The target is a thioredoxin family protein from Gammaproteobacteria, or possibly one domain of it, and the binder is a nanobody that meets a patch of loops and helices on its surface. Every binding effect described here, like every structure, is predicted by computation rather than measured.

Target sequence: MRIVEHLGQIEQTITEHRIVLLYVQAPNCGVCRVFLERVQGMEADFDDVQFIQANIADVPNIAGRFHVLTAPAVLVFLSGKEIYRGARYLKLDEIKEVLQDCQGV

Starting nanobody, numbered sequentially along the chain: QVQLQESGGGLVQAGGSLRLSCAASGTISSVILMGWYRQAPGKEREFVATISDILKTAYADSVKGRFTISRDNAKNTVYLQMNSLKPEDTAVYYCAVGAILEDDPDFADPYWGQGTQVTVSS

This is the structural model for those sequences.
């Protein structure tokens, strides 16, 4: 899963790809590591989704741009627009369903 | 739990300055993100500035060049120096803290202060 270190990289990815999943993490966060592994595990099932991760301590701009102050968080973008967010209690089944819906039938 | 104590608000004439402070206390392992949001009457709460524990900062475009955020990690305290104040800066200013408990998978929602009023008269 690609690591981004600047807000500009996040904005560029959202613009260049139809479906984007942004995983927001923090330093010294055990639950963030567990959920990262689970989110990485679904990456192979969604090869038309661009998965990126950012550390909120390195990219505090996320708080202003996306109103995200805590970790872990997942944001999903479709054609440049945020269509889903999950925070605190990430539900992998919901995330999978959202990504499947973005792919269409 | 985290408790936030805000101070430094008040009434000031346009062009003036104020310095806000917010001290975080409680049983936390790490305070990663500290920041300020504001809410004017009849408007939604809007982002002002944030600072991380490694001192990286972000500002709303409306305050860049006029406001400076800083923090003292030893005191878990965040400051907002507000210069060249405008009547449009009038709002209740809220301290916001993102804290992480190392062993809690339910580590916090953001903690919010009670708010401090800033009023800028023309």
């Amino acid at each position: 899963m690609r690591i981004v270190e600047h807000l500009g990289q996040i904005e560029q990815t959202i613009t260049e790809h139809r479906i984007v999943l942004l995983y927001v993490q923090a330093p010294n966060c055990g639950v963030c590591r567990v959920f990262l592994e689970r989110v990485q595990g679904m990456e192979a099932d969604f090869d038309d989704v661009q998965f990126i991760q950012a550390n909120i301590a390195d990219v505090p701009n996320i708080a202003g741009r996306f109103h995200v102050l805590t970790a872990p968080a997942v944001l999903v973008f479709l054609s440049g627009k945020e269509i889903y967010r999950g925070a605190r209690y990430l539900k992998l089944d919901e995330i999978k369903e959202v990504l499947q819906d973005c792919q269409g039938v | 739990q985290v408790q936030l104590q805000e101070s430094g608000g008040g009434l000031v004439q346009a062009g003036g300055s104020l310095r806000l402070s917010c001290a975080a206390s409680g049983t936390i392992s790490s305070v990663i993100l500290m920041g300020w949001y504001r809410q004017a009457p009849g408007k939604e709460r809007e982002f002002v500035a944030t600072i991380s524990d490694i001192l990286k900062t972000a500002y709303a475009d409306s305050v860049k060049g006029r406001f400076t955020i800083s923090r003292d990690n030893a005191k878990n305290t965040v400051y907002l120096q507000m210069n060249s104040l405008k009547p449009e800066d009038t709002a209740v200013y809220y301290c916001a803290v993102g804290a992480i408990l190392e062993d809690d998978p339910d580590f916090a929602d953001p903690y919010w202060g009670q708010g401090t009023q800033v009023t800028v008269s023309s």

On the target, the site spans the region around Cys29, the stretch from Ile56 to Pro72, and a loop bearing Arg88 and Tyr89. Each variant is built on the working design, the best nanobody so far, and compared with it.

We begin with glutamate in place of Asp109, a CDR3 residue that forms a salt bridge with the target's Arg88. Grafting it onto the starting design improves the predicted grip, and this becomes the working design. The bridge persists, while the binder's Phe107 trades the target's Thr70 and Ala71 for Tyr89. These contacts do not clearly explain the gain.

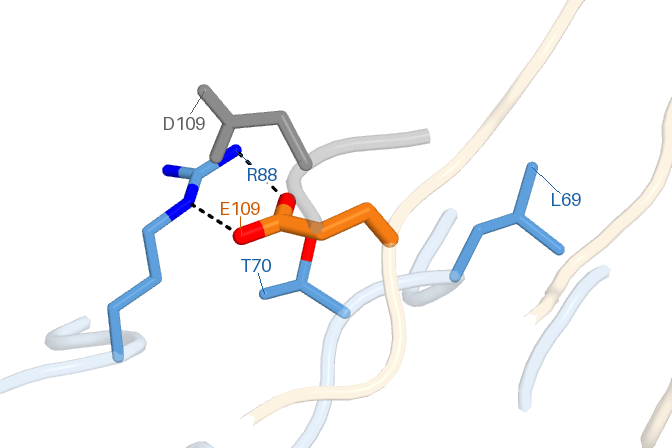
Glutamate (orange) in place of Asp109 (gray), with the target's Leu69, Thr70 and Arg88 in blue. The close-ups each come from a single predicted structure, whose polar contacts are dashed; the text follows the consensus of the predictions, so the two can differ.

Next comes phenylalanine in place of Ala58, which rests against the target's Asn61 from CDR2. Compared with the working design, this binder shows a large predicted loss of affinity. No reliable bound arrangement emerges, perhaps because a ring cannot fit where a methyl group sat.

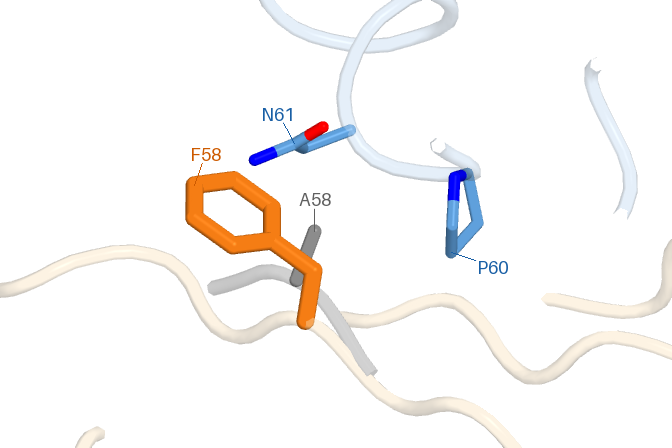
Phenylalanine in place of Ala58, with the target's Pro60 and Asn61.

Also in CDR2, we try asparagine in place of Lys56, which lies along the target's Asp58 and Pro60. The variant is predicted to bind much worse. Asparagine keeps the proline contact and hydrogen-bonds to the target backbone at Ala57 and Asp58, but that may not repay the loss of a long, positive side chain near an acid.

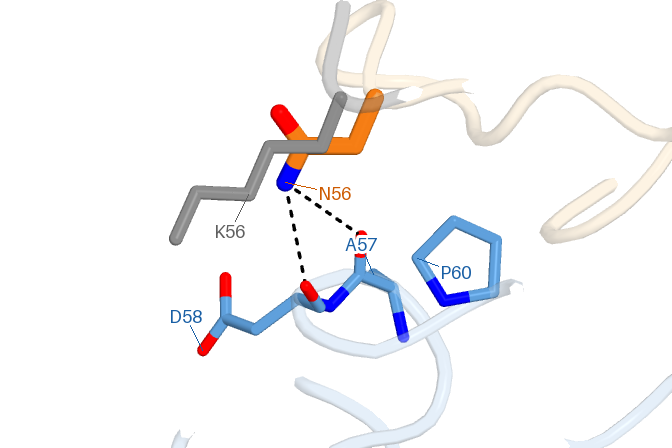
Asparagine in place of Lys56, with the target's Ala57, Asp58 and Pro60.

A CDR3 variant combines valine in place of Ile100, leucine in place of Ala108 and aspartate in place of Glu109. On the target, the old residues respectively touch Asn28 and Cys29, share a backbone hydrogen bond with Ala71, and pair with Arg88. The variant gains predicted affinity and becomes the working design. Valine keeps only Asn28, aspartate retains the salt bridge, and leucine adds side-chain contact with Ala26 and Ala71. Covering those nonpolar residues plausibly helps, though no substitution can be credited alone.

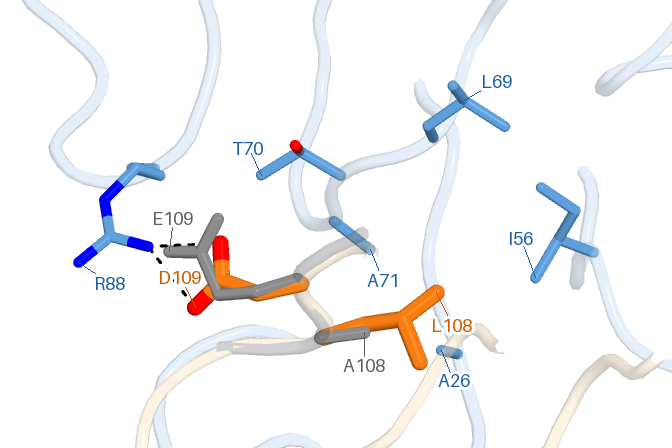
Leucine in place of Ala108 and aspartate in place of Glu109, with the target's Ala26, Ala71 and Arg88.

Now take valine in place of Asp106 and isoleucine in place of Phe107. The aspartate bonds through its backbone to the target's Gly30 and Val31, while the ring touches Val31, Pro72, Arg88 and Tyr89. Grafting in the pair loosens the modelled grip. Those backbone bonds survive, but isoleucine misses Pro72 and Tyr89, suggesting that a branched chain covers this surface less well than a flat ring.

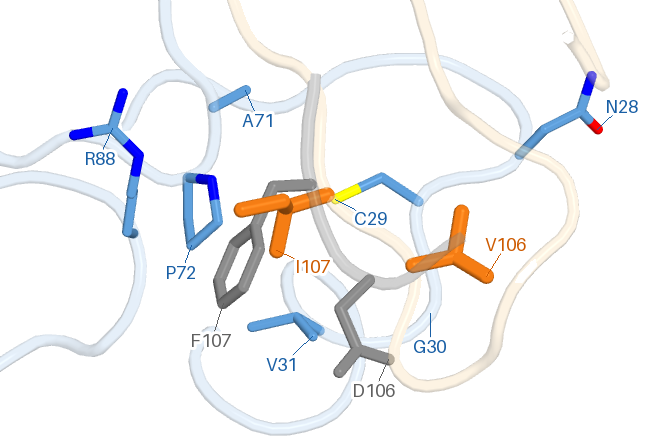
Isoleucine in place of Phe107 and valine in place of Asp106, with the target's Gly30, Val31, Pro72 and Arg88.

Another variant has serine in place of Asp53, which grazes the target's Ala57 from CDR2, and alanine in place of Gly98, a CDR3 residue with no lasting contact. This binder shows a gain in computed affinity and becomes the working design. Serine stays peripheral, while alanine meets the target's Leu69. The new methyl group may fill a small gap, although removing the acid could also contribute.

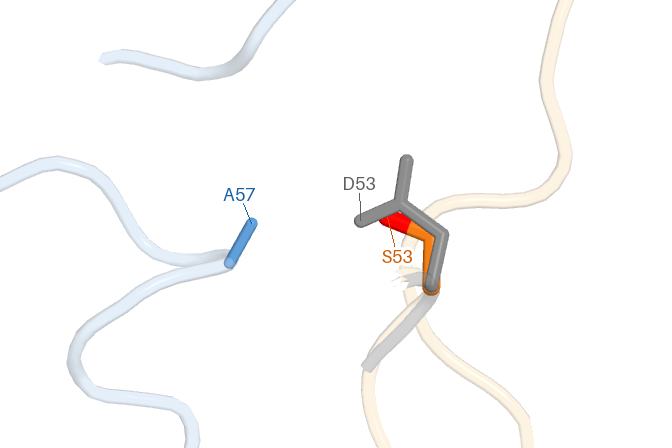
Serine in place of Asp53, with the target's Ala57.

We then combine glutamate in place of Ile32 in CDR1, glycine in place of Ser52 in CDR2, and isoleucine in place of Asp109. On the target, the first touches Pro27 and Ala57, the second hydrogen-bonds to Ala57's backbone, and the third pairs with Arg88. The variant is predicted to bind worse than the working design. Glutamate finds a hydrogen bond to Asn28 but leaves Ala57, glycine loses the backbone bond, and the salt bridge disappears. Weakened contact around Ala57 is one possible cause.

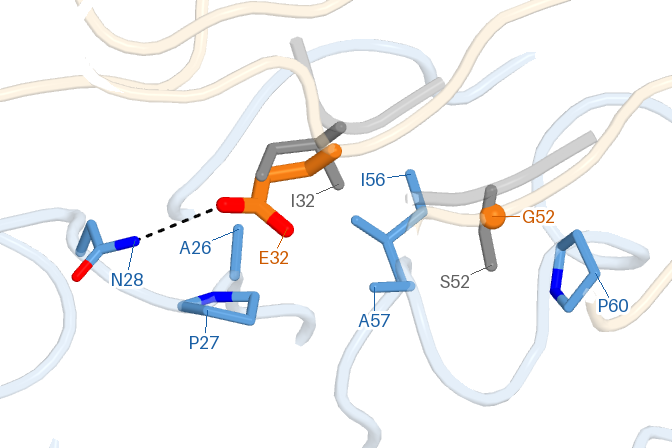
Glutamate in place of Ile32 and glycine in place of Ser52, with the target's Pro27, Asn28 and Ala57.

Consider alanine in place of Leu33, which sits against the target's Ile56 and Pro60 from CDR1, with glycine in place of Asp106, which touches the target's Val31. The variant loses a great deal of predicted affinity. Glycine keeps the backbone bond to Val31 but no longer nestles against it, and alanine makes no stable contact. Uncovering the hydrophobic patch probably costs much, though glycine may also slacken CDR3.

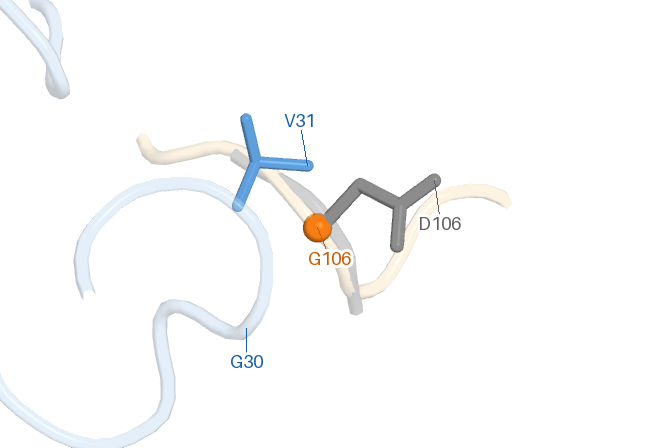
Glycine in place of Asp106, with the target's Gly30 and Val31.

The next pair is alanine in place of Ser30, which hydrogen-bonds to the target's Asn28 from CDR1, and tyrosine in place of the ring of Phe107. Grafting them in leaves the predicted grip about unchanged, so the working design stands. Alanine still touches Asn28, and tyrosine keeps all of phenylalanine's partners, as might be expected from their shared shape.

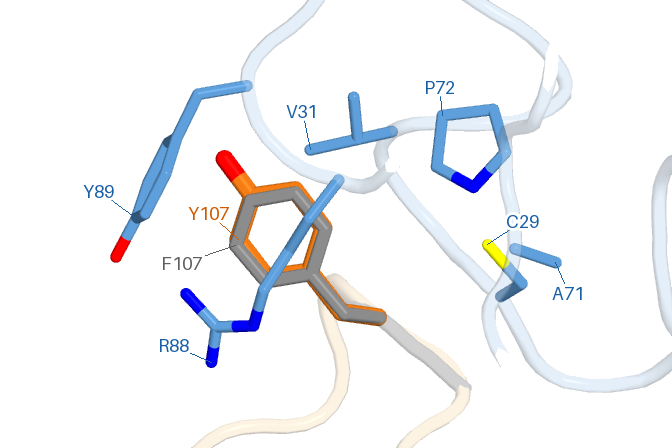
Tyrosine in place of Phe107, with the target's Val31, Pro72, Arg88 and Tyr89.

Tyrosine in place of Phe107 returns, joined by methionine in place of Leu33 and asparagine in place of Asp106, whose partners on the target are Ile56 and Pro60, and Val31, respectively. This binder shows no real change in computed affinity and is not kept. Each replacement preserves its contacts, suggesting that similar size and shape suffice and that position 106 needs no charge.

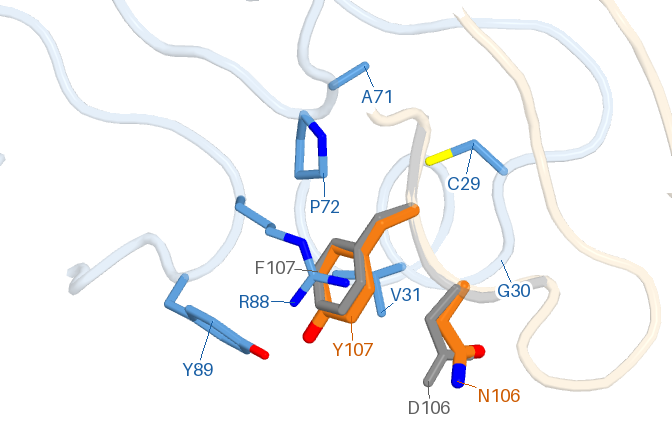
Tyrosine in place of Phe107 and asparagine in place of Asp106, with the target's Val31, Pro72, Arg88 and Tyr89.

In CDR2, we try isoleucine in place of Thr57, which only brushes the target's Pro60 and Asn61. The variant is predicted to bind about equally well and is set aside. Isoleucine is just as distant, so its hydrophobic surface presumably has little to bury against.

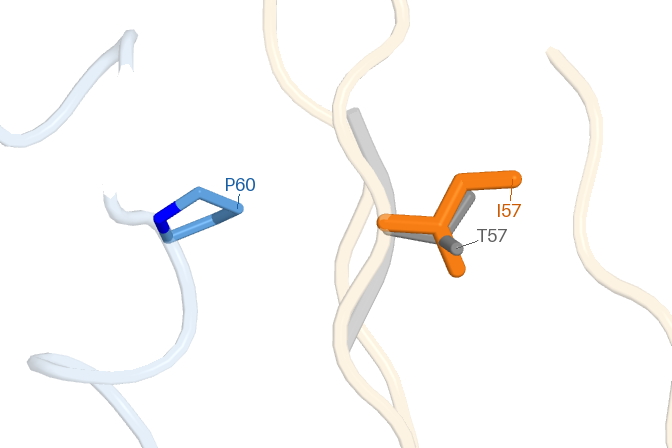
Isoleucine in place of Thr57, with the target's Pro60.

Another combination is threonine in place of Ile54, isoleucine in place of Lys56 and alanine in place of Leu108. These residues respectively touch the target's Ala57 and Asp58, its Pro60, and its Ala26 and Ala71. The variant loses predicted affinity. Isoleucine reaches Asp58 and Pro60, but threonine scarcely meets the target and alanine keeps only its backbone bond. Reduced nonpolar contact and the missing lysine are both plausible causes.

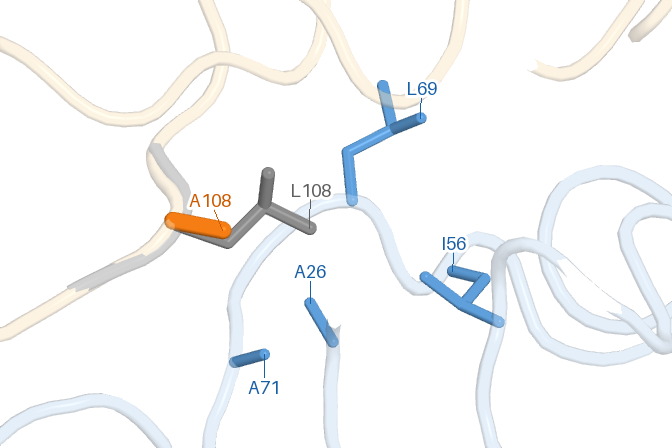
Alanine in place of Leu108, with the target's Ala26, Ile56, Leu69 and Ala71.

Now come alanine in place of the peripheral Thr57 and leucine in place of Val100, which touches the target's Asn28. Grafting them in leaves the modelled grip much the same, and neither is kept. Leucine also reaches the target's Cys29, but the binder's Ser30 and Pro105 lose hydrogen bonds, which may offset the added contact.

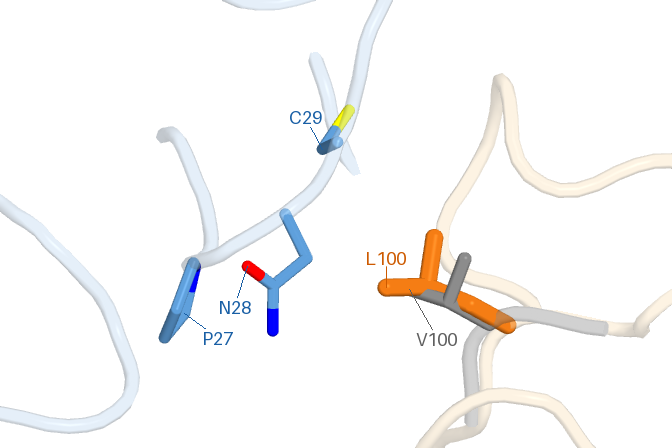
Leucine in place of Val100, with the target's Pro27, Asn28 and Cys29.

We next pair methionine in place of Leu33 and serine in place of Thr57, both near the target's Pro60, with isoleucine in place of Phe107, the ring beside its Pro72 and Tyr89. This binder shows a loss of predicted affinity. Methionine keeps leucine's contacts and serine stays marginal, but isoleucine again misses Pro72 and Tyr89. Since methionine at 33 and other changes at 57 were tolerated, the missing ring is the likeliest cause.

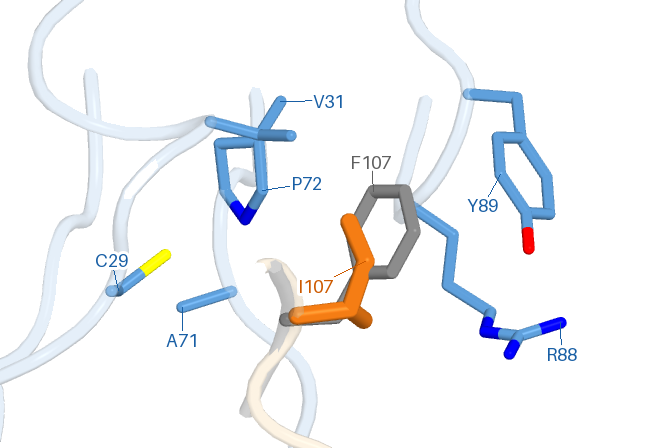
Isoleucine in place of Phe107, with the target's Val31, Pro72, Arg88 and Tyr89.

Take tyrosine in place of Leu33, alanine in place of Ser52 and serine in place of Ala98. On the target, the old residues respectively cover Ile56 and Pro60, hydrogen-bond to Ala57, and touch Leu69. The variant is predicted to bind far worse. Tyrosine shifts to Ala63 and Leu69, alanine cannot make the hydrogen bond, and serine bonds to Leu69's backbone. The ring may be too bulky for leucine's niche, though the effects cannot be separated.

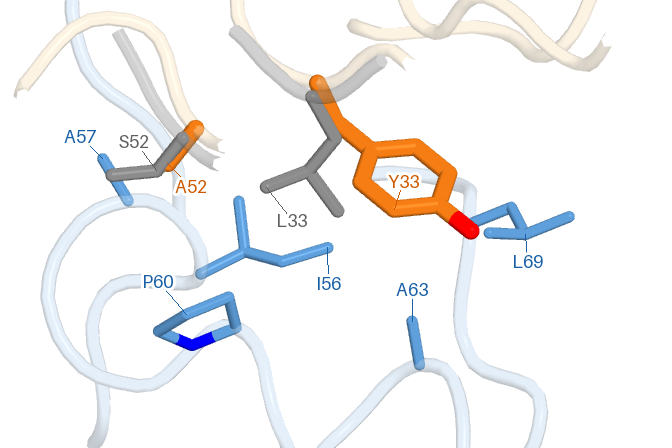
Tyrosine in place of Leu33 and alanine in place of Ser52, with the target's Ile56, Ala57, Pro60, Ala63 and Leu69.

Back in CDR3, we try tryptophan in place of Asp109, the salt-bridge partner of the target's Arg88. The variant roughly keeps its predicted affinity and is not adopted. Tryptophan lies against the arginine, and the binder's Leu108 gains a hydrogen bond to the target's Thr70. Together these may stand in for the bridge.

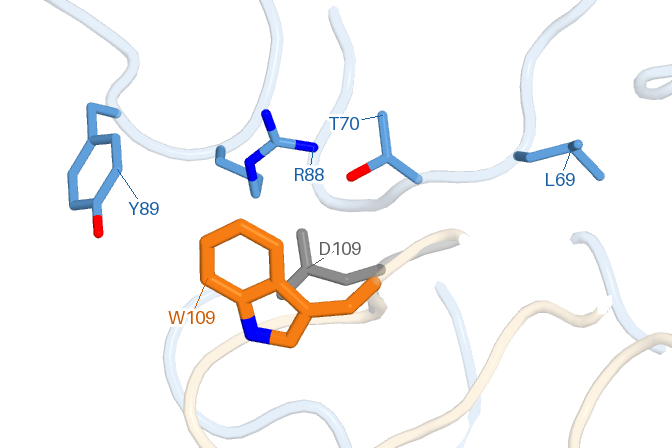
Tryptophan in place of Asp109, with the target's Leu69, Thr70, Arg88 and Tyr89.

In CDR1 comes threonine in place of Ile32, which touches the target's Pro27 and Ala57. Grafting it in leaves the computed grip essentially unchanged, and the working design stays. Threonine keeps both contacts, perhaps because it shares isoleucine's branched shape.

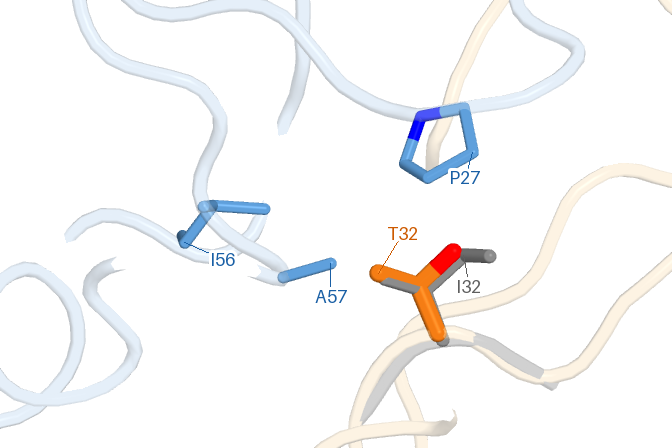
Threonine in place of Ile32, with the target's Pro27, Ile56 and Ala57.

In CDR2 comes asparagine in place of Ile54, which rests on the target's Ala57 and Asp58. This binder shows little change in predicted affinity and is not kept. Asparagine still touches Ala57 and hydrogen-bonds to Asp58, apparently an even trade.

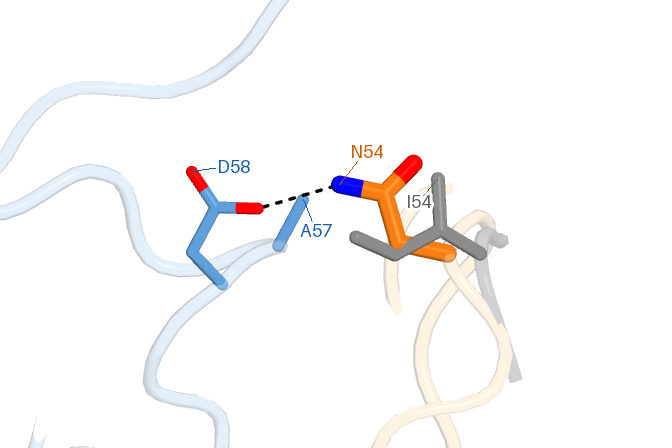
Asparagine in place of Ile54, with the target's Ala57 and Asp58.

The best design overall carries serine in place of Asp53, alanine in place of Gly98, valine in place of Ile100 and leucine in place of Ala108. It is predicted to bind far better than the start, with a confidently modelled interface.

Final sequence: QVQLQESGGGLVQAGGSLRLSCAASGTISSVILMGWYRQAPGKEREFVATISSILKTAYADSVKGRFTISRDNAKNTVYLQMNSLKPEDTAVYYCAVAAVLEDDPDFLDPYWGQGTQVTVSS

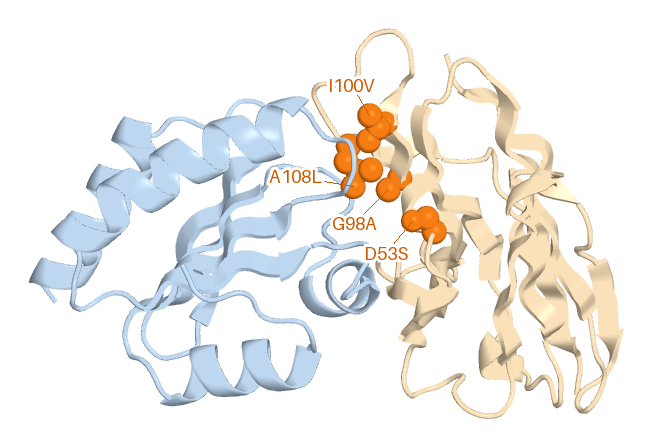
The final complex, with the target pale blue, the nanobody pale orange and side chains that differ from the start as orange spheres.

The predictions favor a binder that covers this target's nonpolar patches with closely fitting side chains. In CDR3, that means an aromatic ring at 107 against the target's Val31, Pro72, Arg88 and Tyr89, leucine at 108 against its Ala26 and Ala71, and alanine at 98, which joins the binder's Tyr37, Pro110 and Trp112 around the target's Leu69. Backbone hydrogen bonds from binder positions 105, 106 and 108 tie this loop to the target, and position 109 can meet the target's Arg88 with an acid or tryptophan.

In the other loops, the predictions favor leucine or methionine at 33 over the target's Ile56 and Pro60, serine at 52 bonded to its Ala57, lysine at 56 and a small residue at 58. Binder positions 32, 54 and 57 allow some latitude. The clearest things to avoid are phenylalanine at 58 and asparagine at 56. Variants with several substitutions also argue against alanine or tyrosine at 33, losing the hydroxyl at 52, and isoleucine at 107.